Client: A phenylalanine on one of the target's helices lies against several leucines of my 81-residue minibinder. The target is a type II restriction endonuclease from Gammaproteobacteria.

Target sequence: MNKTKGCLIANFATVPNSVSNRRKSRAGKSLELHLEHLFIEHGLRHFSTQAITEGNKKPDFLFPSAGAYHDTEFPVENLRMLAVKTTCKDRWRQILNEADKIHQVHLFTLQEGVSLAQYREMRESGVRLVVPSSLHKKYPEAVRAELMTLGAFIAELTELYADIP

Starting binder: EEEDTEEDLEEDEEVLLEELGMTQEEFERDPEIRFLGYLALYVLREILPNEEGLSEEERESHAQMRRVARLFARRMEKRAQ

The predicted pose of the binder on its target:
């Protein structure tokens, strides 16, 4: 029987209707764990995911490590934080102050666009968006130039920490 | 319960490579394609079959993952044509 050339939606929809996949897999992990695995696979290993910061806050990712964050000798300008929110329209402010030393934080989101006014509020609060490139067209043209792709985020941090063992 | 194994991860990668029509080298070169491919598998295997008992926040999150997975699949379908 000839297999239909794949519409990904049709093929993937057929797979979930099967009860055969009872194994845990990478695909069965949370969005944060998918990002963690992706970072490691692309050579960005310098991060912490279980760090506790001031006020018992728990950012999703700290870079290059929790140790560096708490080290008064580590340059603050080389610290990074990434928060992960599938959507962020009404809840992005929750990430503010999760890392007192880091004044400009990154937010990874699958949000399909925010208004220019909302983006200006984010930018003024020190939030920079990391959005998959395929979603950039959903954002106002004035905002798109300021979005990071996931690849650009990984490349920037990999270069930033190239000399850390 | 069963642990994740290298065989399980290799099986998922094989499914994605076949569905995307890509070599392993092409797939590994593009972190966004890799991320979106695994997101699509997550949606198909974990989200679509298991939509009971979700909090409002979880439901909103799952709905967005479904939309993004569908956009990705449409893009890949066009690439294959």
């Amino acid at each position: 029987m000839n297999k239909t050339k794949g519409c990904l939606i049709a093929n993937f929809a057929t797979v979930p209707n099967s009860v055969s996949n009872r194994r845990k897999s990478r695909a069965g992990k949370s969005l944060e764990l998918h990002l963690e695995h992706l970072f490691i696979e692309h050579g960005l290993r310098h991060f912490s995911t279980q760090a506790i910061t001031e006020g018992n806050k728990k950012p999703d990712f700290l870079f290059p490590s929790a140790g560096a964050y708490h080290d008064t000798e580590f340059p603050v300008e080389n610290l990074r934080m990434l928060a992960v929110k599938t959507t962020c329209k009404d809840r992005w402010r929750q990430i503010l102050n999760e890392a007192d030393k880091i004044h400009q934080v990154h937010l990874f989101t699958l949000q399909e666009g925010v208004s220019l006014a909302q983006y200006r509020e984010m930018r003024e609060s020190g939030v920079r968006l990391v959005v998959p490139s395929s979603l950039h067209k959903k954002y106002p043209e004035a905002v798109r130039a300021e979005l990071m792709t996931l690849g650009a985020f990984i490349a920037e941090l990999t270069e930033l920490y190239a000399d850390i063992p | 319960e069963e642990e994740d194994t290298e065989e399980d991860l290799e099986e998922d990668e094989e499914v994605l490579l076949e569905e995307l029509g890509m070599t392993q080298e092409e797939f590994e070169r593009d972190p966004e394609i890799r991320f979106l491919g695994y997101l699509a598998l997550y949606v198909l295997r974990e989200i679509l079959p298991n939509e009971e008992g979700l909090s409002e926040e979880e439901r909103e999150s799952h709905a967005q993952m479904r939309r993004v997975a569908r956009l990705f699949a449409r893009r890949m379908e066009k690439r294959a044509q």

Consultant: That is target F12. Every structure and outcome here is a model's prediction, untested by experiment. Each variant is compared with the template, the best design so far.

Client: In the binder's third helix, E32 hydrogen-bonds to target S133 and L150; in the fourth, S61 bonds to target T86. How do E to D at position 32 and S to D at position 61 alter recognition?

Consultant: Predicted recognition improves, and this variant becomes the template. The pose shifts, with D32 bonding to the backbone of target S133, L150 and G151, and D61 forming a salt bridge with target R91. Short acidic side chains seem to suit both sites, though either replacement could account for the gain.

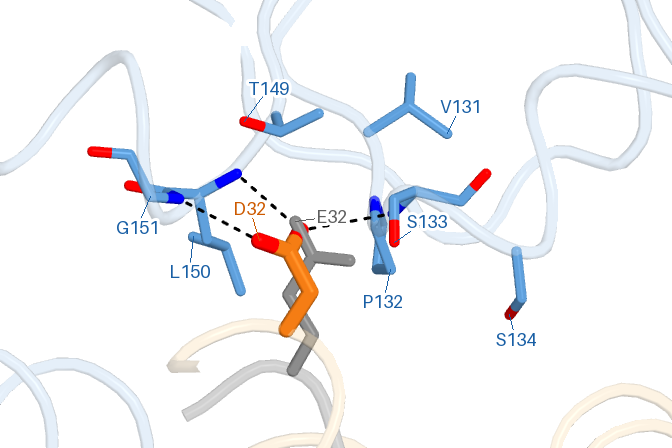
E to D at position 32 near target S133, L150 and G151, with the old side chain gray, the new one orange and target residues blue. Each close-up shows one of several predicted models, with close polar atoms joined by dashes; the text goes by what most predictions agree on, which may be fewer bonds.

Client: Binder loop residues P49 and G53 have no steady target contact. What happens to affinity with P to K at position 49 and G to Y at position 53?

Consultant: Predicted affinity falls sharply. K49 finds no partner, Y53 only grazes target S20, and binder E57 loses its packing against target R91. Proline and glycine may shape this loop in ways their replacements cannot.

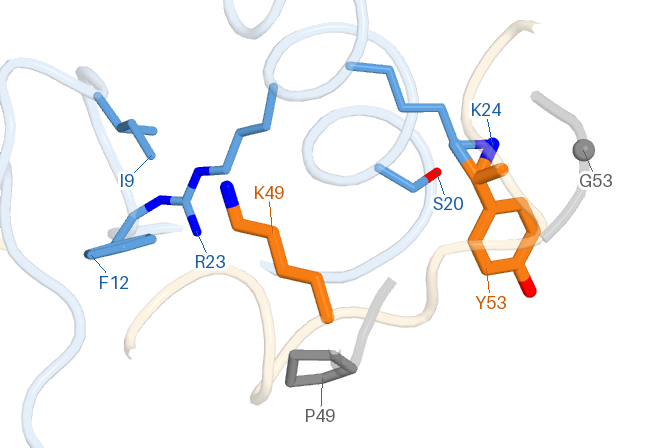
P to K at position 49 and G to Y at position 53, the old binder overlaid on the new pose, with target S20, R23 and K24.

Client: Binder N50 skims target R23, while Q64 packs against target T86, T87 and L110 and hydrogen-bonds to L110 and E112. How would you classify binding with N to E at position 50 and Q to V at position 64?

Consultant: Greatly decreased, in the model. E50 has no steady contact. V64 keeps the packing but cannot make those hydrogen bonds, and binder D61 loses its salt bridge. The lost polar contacts may matter, but so may the loop replacement.

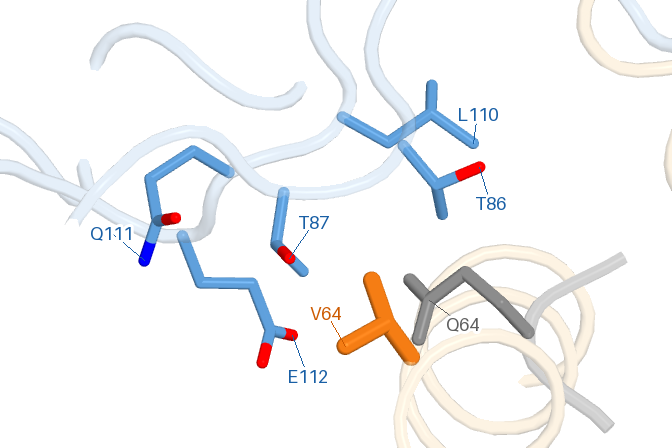
Q to V at position 64 beside target T86, T87, L110 and E112.

Client: Binder loop residue I47 has no steady contact, and L71 brushes target E112, L135 and K138. Could I to G at position 47 and L to N at position 71 tighten the hold?

Consultant: Yes, a tighter hold is predicted, and both enter the template. G47 and N71 themselves only skim target K24 and E112, respectively. As the pose shifts, however, binder Y38 gains a hydrogen bond to target E41, and D61 one to the target's T87 backbone. The benefit may be indirect.

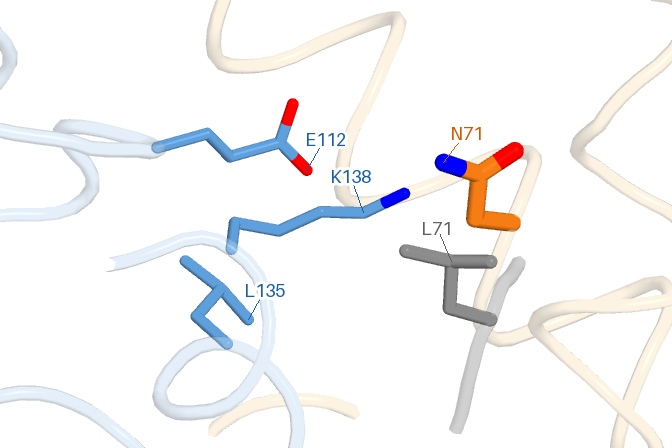
L to N at position 71 near target E112, L135 and K138.

Client: Binder D61 now bonds to target T87 and pairs with R91, while Q64 bonds to the target's L110 backbone. How would you categorise D to E at position 61 with Q to F at position 64?

Consultant: Strongly affinity-reducing, by prediction. E61 keeps the salt bridge but loses the T87 bonds. F64 adds packing against target Q111 but loses the backbone bond. Both larger side chains may fit this polar patch poorly.

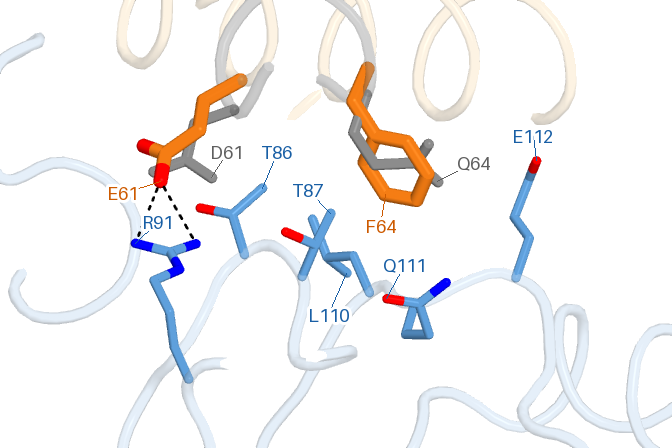
Q to F at position 64 and D to E at position 61, with target T86, T87, R91 and L110.

Client: Binder P31 rests against target L38, H42, G151 and I154. How does P to L at position 31 alter recognition, together with Q to F at position 64, the glutamine beside target L110?

Consultant: Modelled recognition worsens greatly. L31 keeps the same neighbours, F64 again lacks the backbone bond, and binder Y38 loses target H34 and E41. Two large losses cast suspicion on F64, although neither isolates it.

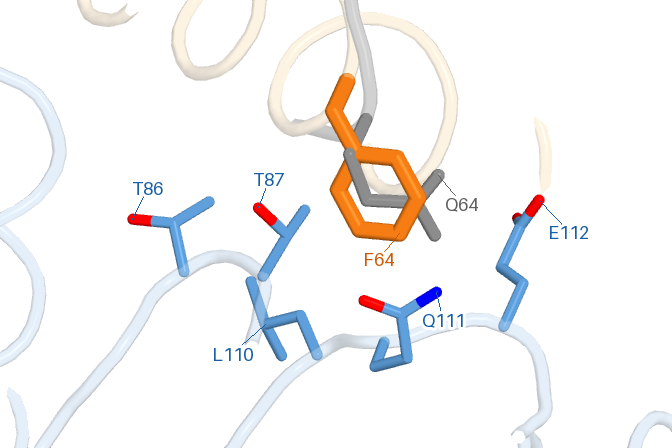
Q to F at position 64 among target T87, L110, Q111 and E112.

Client: Binder G37, in the third helix, lightly touches target F12. What does G to K at position 37 do to affinity?

Consultant: Predicted affinity holds steady, so the template stays. K37 only grazes target I9, suggesting room for a long side chain but no partner for its charge.

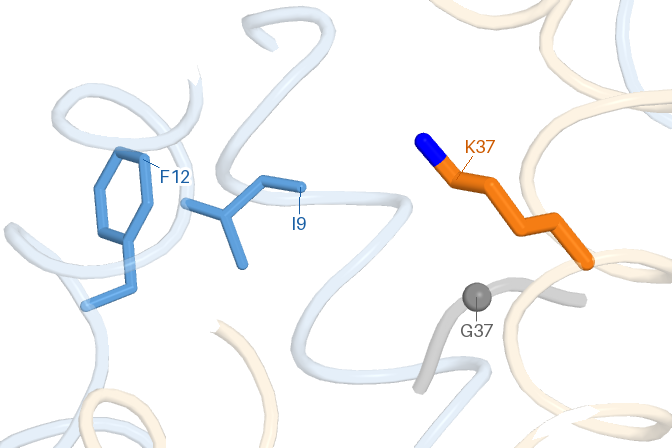
G to K at position 37 near target I9 and F12.

Client: Binder D32 bonds to the backbone of target S133, L150 and G151, and L41 packs against target F12. How would you classify binding with D to W at position 32 and L to V at position 41?

Consultant: Sharply decreased, according to the prediction. W32 lies against target P132 and bonds to S134, giving up all three backbone bonds, while V41 contacts target V15 instead. An indole cannot accept hydrogen bonds as a carboxylate does, a plausible cause, though V41 may contribute.

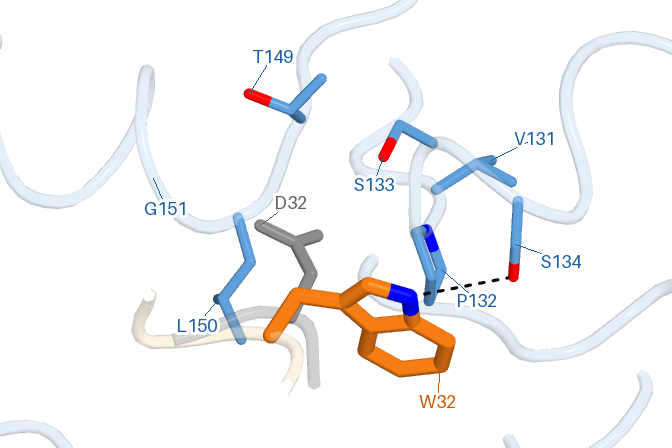
D to W at position 32, with target P132, S133, S134, L150 and G151.

Client: Binder R45 leans on target F12, and R79 has no steady contact. Could R to K at position 45 and R to M at position 79 tighten the hold?

Consultant: No, the predicted hold stays similar, and neither is kept. Neither new residue has a steady contact, but binder Y38 picks up packing against target F12 and H37, perhaps compensating.

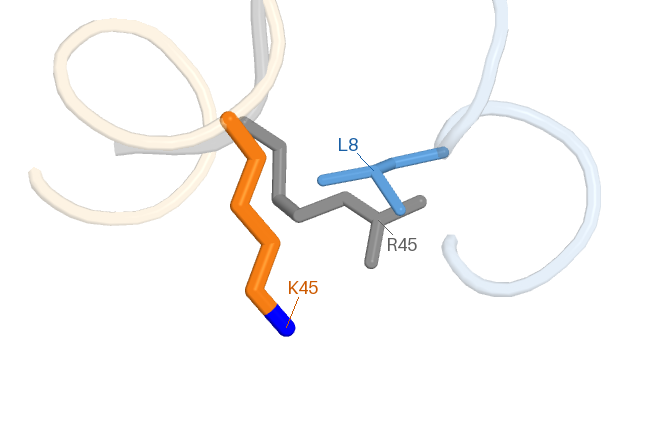
R to K at position 45, the old binder overlaid on the new pose, with target L8.

Client: Binder Q64 still bonds to the target's L110 backbone, while K78 has no steady contact. How would you categorise Q to I at position 64 with K to R at position 78?

Consultant: Affinity-neutral in the model, leaving the template unchanged. I64 packs against target T87 and L110 without that bond, and R78 stays free. Binder R67 gains a salt bridge to target E112, which may offset the loss. So the glutamine's bond appears dispensable, and its absence alone cannot explain the earlier drops.

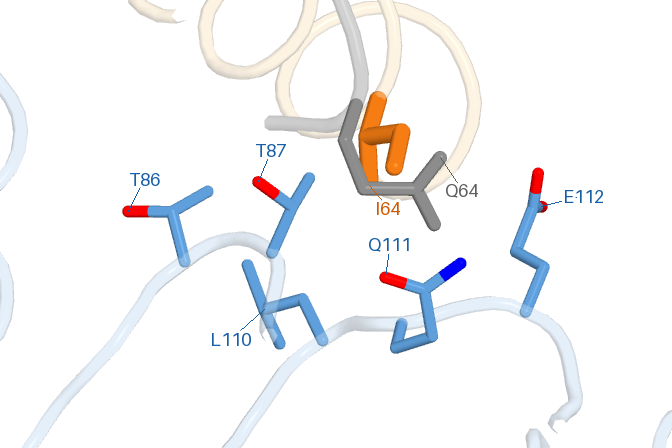
Q to I at position 64 beside target T87, L110 and E112.

Client: L17 and G21, in the binder's first helix, have no steady target contact. How do L to A at position 17 and G to A at position 21 alter recognition?

Consultant: Predicted recognition improves, and both are carried forward. Neither alanine makes a steady contact, though binder M76 gains packing against target F12. Alanine favors helices more than glycine does and might steady the fold, but the contacts leave the gain largely unexplained.

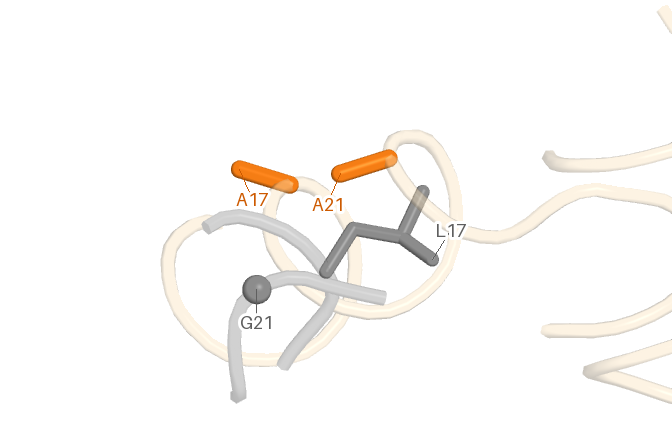
L to A at position 17 and G to A at position 21, the old binder overlaid on the new pose, with no target residue close enough to draw.

Client: Binder E46 brushes target S20 and K24, and the terminal Q81 brushes target K3. What happens to affinity with E to F at position 46 and Q to N at position 81?

Consultant: Predicted affinity falls. F46 packs against target V19, R23 and A27, N81 has no steady contact, and the shifted pose separates binder Y38 from target H34. An acid may suit this basic stretch better than a ring, though the two replacements are not separated.

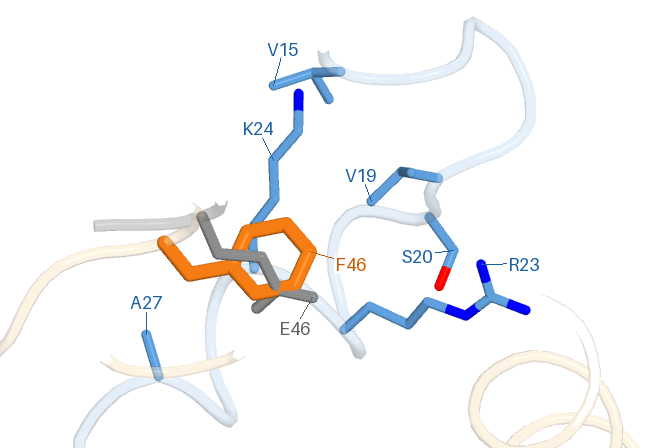
E to F at position 46 near target V19, S20, R23, K24 and A27.

Client: Binder R34 forms a salt bridge with target E41, and D61 bonds to target T87. How would you classify binding with R to S at position 34 and D to K at position 61?

Consultant: Decreased, in the model. S34 loses the bridge and only skims target H34, L38 and H42. K61 keeps just its packing against target T86 and puts positive charge in the region of R91. Either could explain the loss.

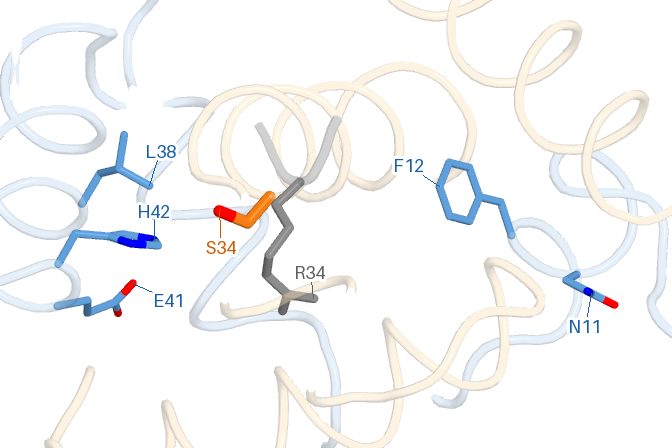
R to S at position 34 near target L38, E41 and H42.

Client: Binder I33, in the third helix, makes only glancing contact with target F12. Could I to R at position 33 tighten the hold?

Consultant: Yes, the predicted hold is tighter, and R33 joins the template. It hydrogen-bonds to target S133, beside binder D32's site. This lone replacement earns the credit, probably because a long polar side chain reaches a partner that isoleucine cannot bond to.

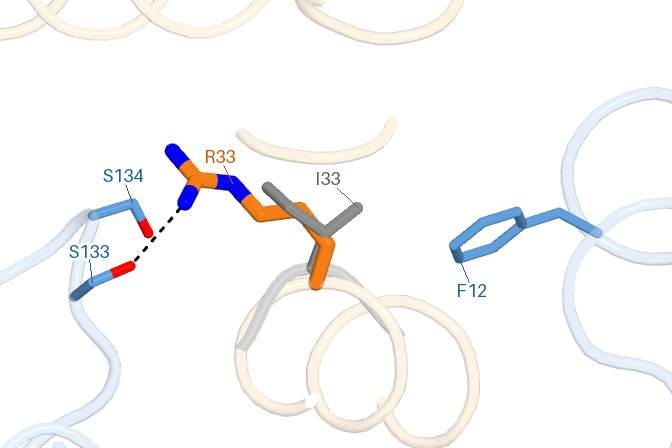
I to R at position 33, with target F12, S133 and S134.

Client: Binder R29 bonds through its backbone to target H42, and L36 packs against target P132. How would you categorise R to H at position 29 with L to D at position 36?

Consultant: Affinity-neutral by prediction, so neither is adopted. H29 keeps the bond, which needs no particular side chain. D36 trades its packing for a hydrogen bond to target S134, while binder R75 loses its own bond there, perhaps an even exchange.

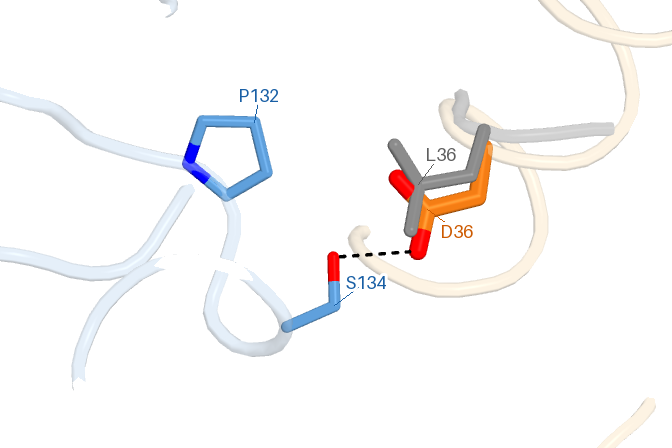
L to D at position 36 beside target P132 and S134.

Client: Binder G37 sits lightly against target I9, F12 and A13. How does G to A at position 37 alter recognition?

Consultant: Predicted recognition is essentially unchanged, and glycine stays. A37 packs against target F12, but one methyl group apparently adds little. As with lysine, the position seems tolerant.

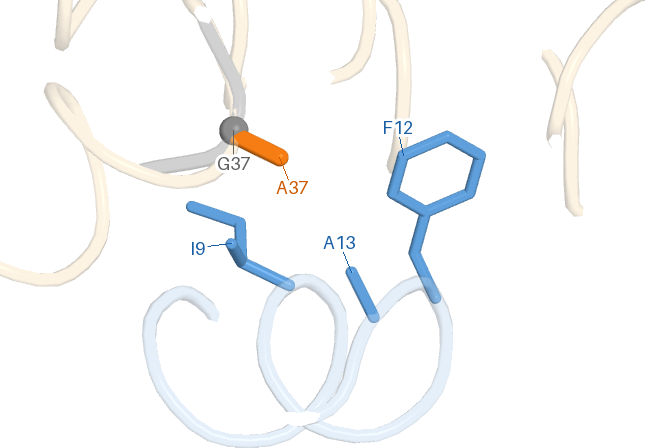
G to A at position 37 near target I9, F12 and A13.

Client: Which design is best overall?

Consultant: The template carrying A17, A21, D32, R33, G47, D61 and N71. It is predicted to be far better than the start, with a confidently modelled interface.

Final binder: EEEDTEEDLEEDEEVLAEELAMTQEEFERDPDRRFLGYLALYVLREGLPNEEGLSEEEREDHAQMRRVARNFARRMEKRAQ

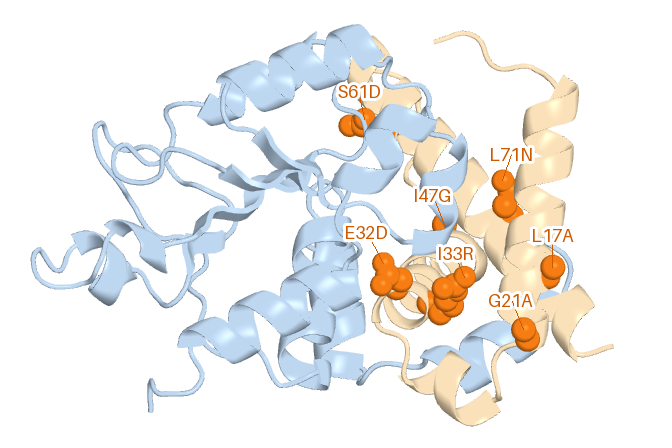
The whole final complex, with the target pale blue, the binder pale orange and side chains that differ from the start as orange spheres.

Client: What does this target want from a binder?

Consultant: The predictions favor polar anchors around a hydrophobic centre. In the binder's third helix, that means a short acid at 32 for the backbone of target S133, L150 and G151, and arginines at 33 and 34 for target S133 and E41. Binder F35 packs against target L35, F108 and L150, and Y38 bonds to target H37 and E41, though neither is probed by replacement.

In the fourth helix, they favor aspartate at 61 for target T87 and R91, and glutamine or possibly isoleucine at 64 against target L110. Nonpolar binder residues F27, F72 and M76 cover target F12, while position 37 is permissive.

They discourage bulky rings at binder positions 32, 46 and 64, a longer or positive side chain at 61, and replacing the loop's P49 and G53 together. Those cautions all come from paired replacements, so the blame on any one position remains an inference.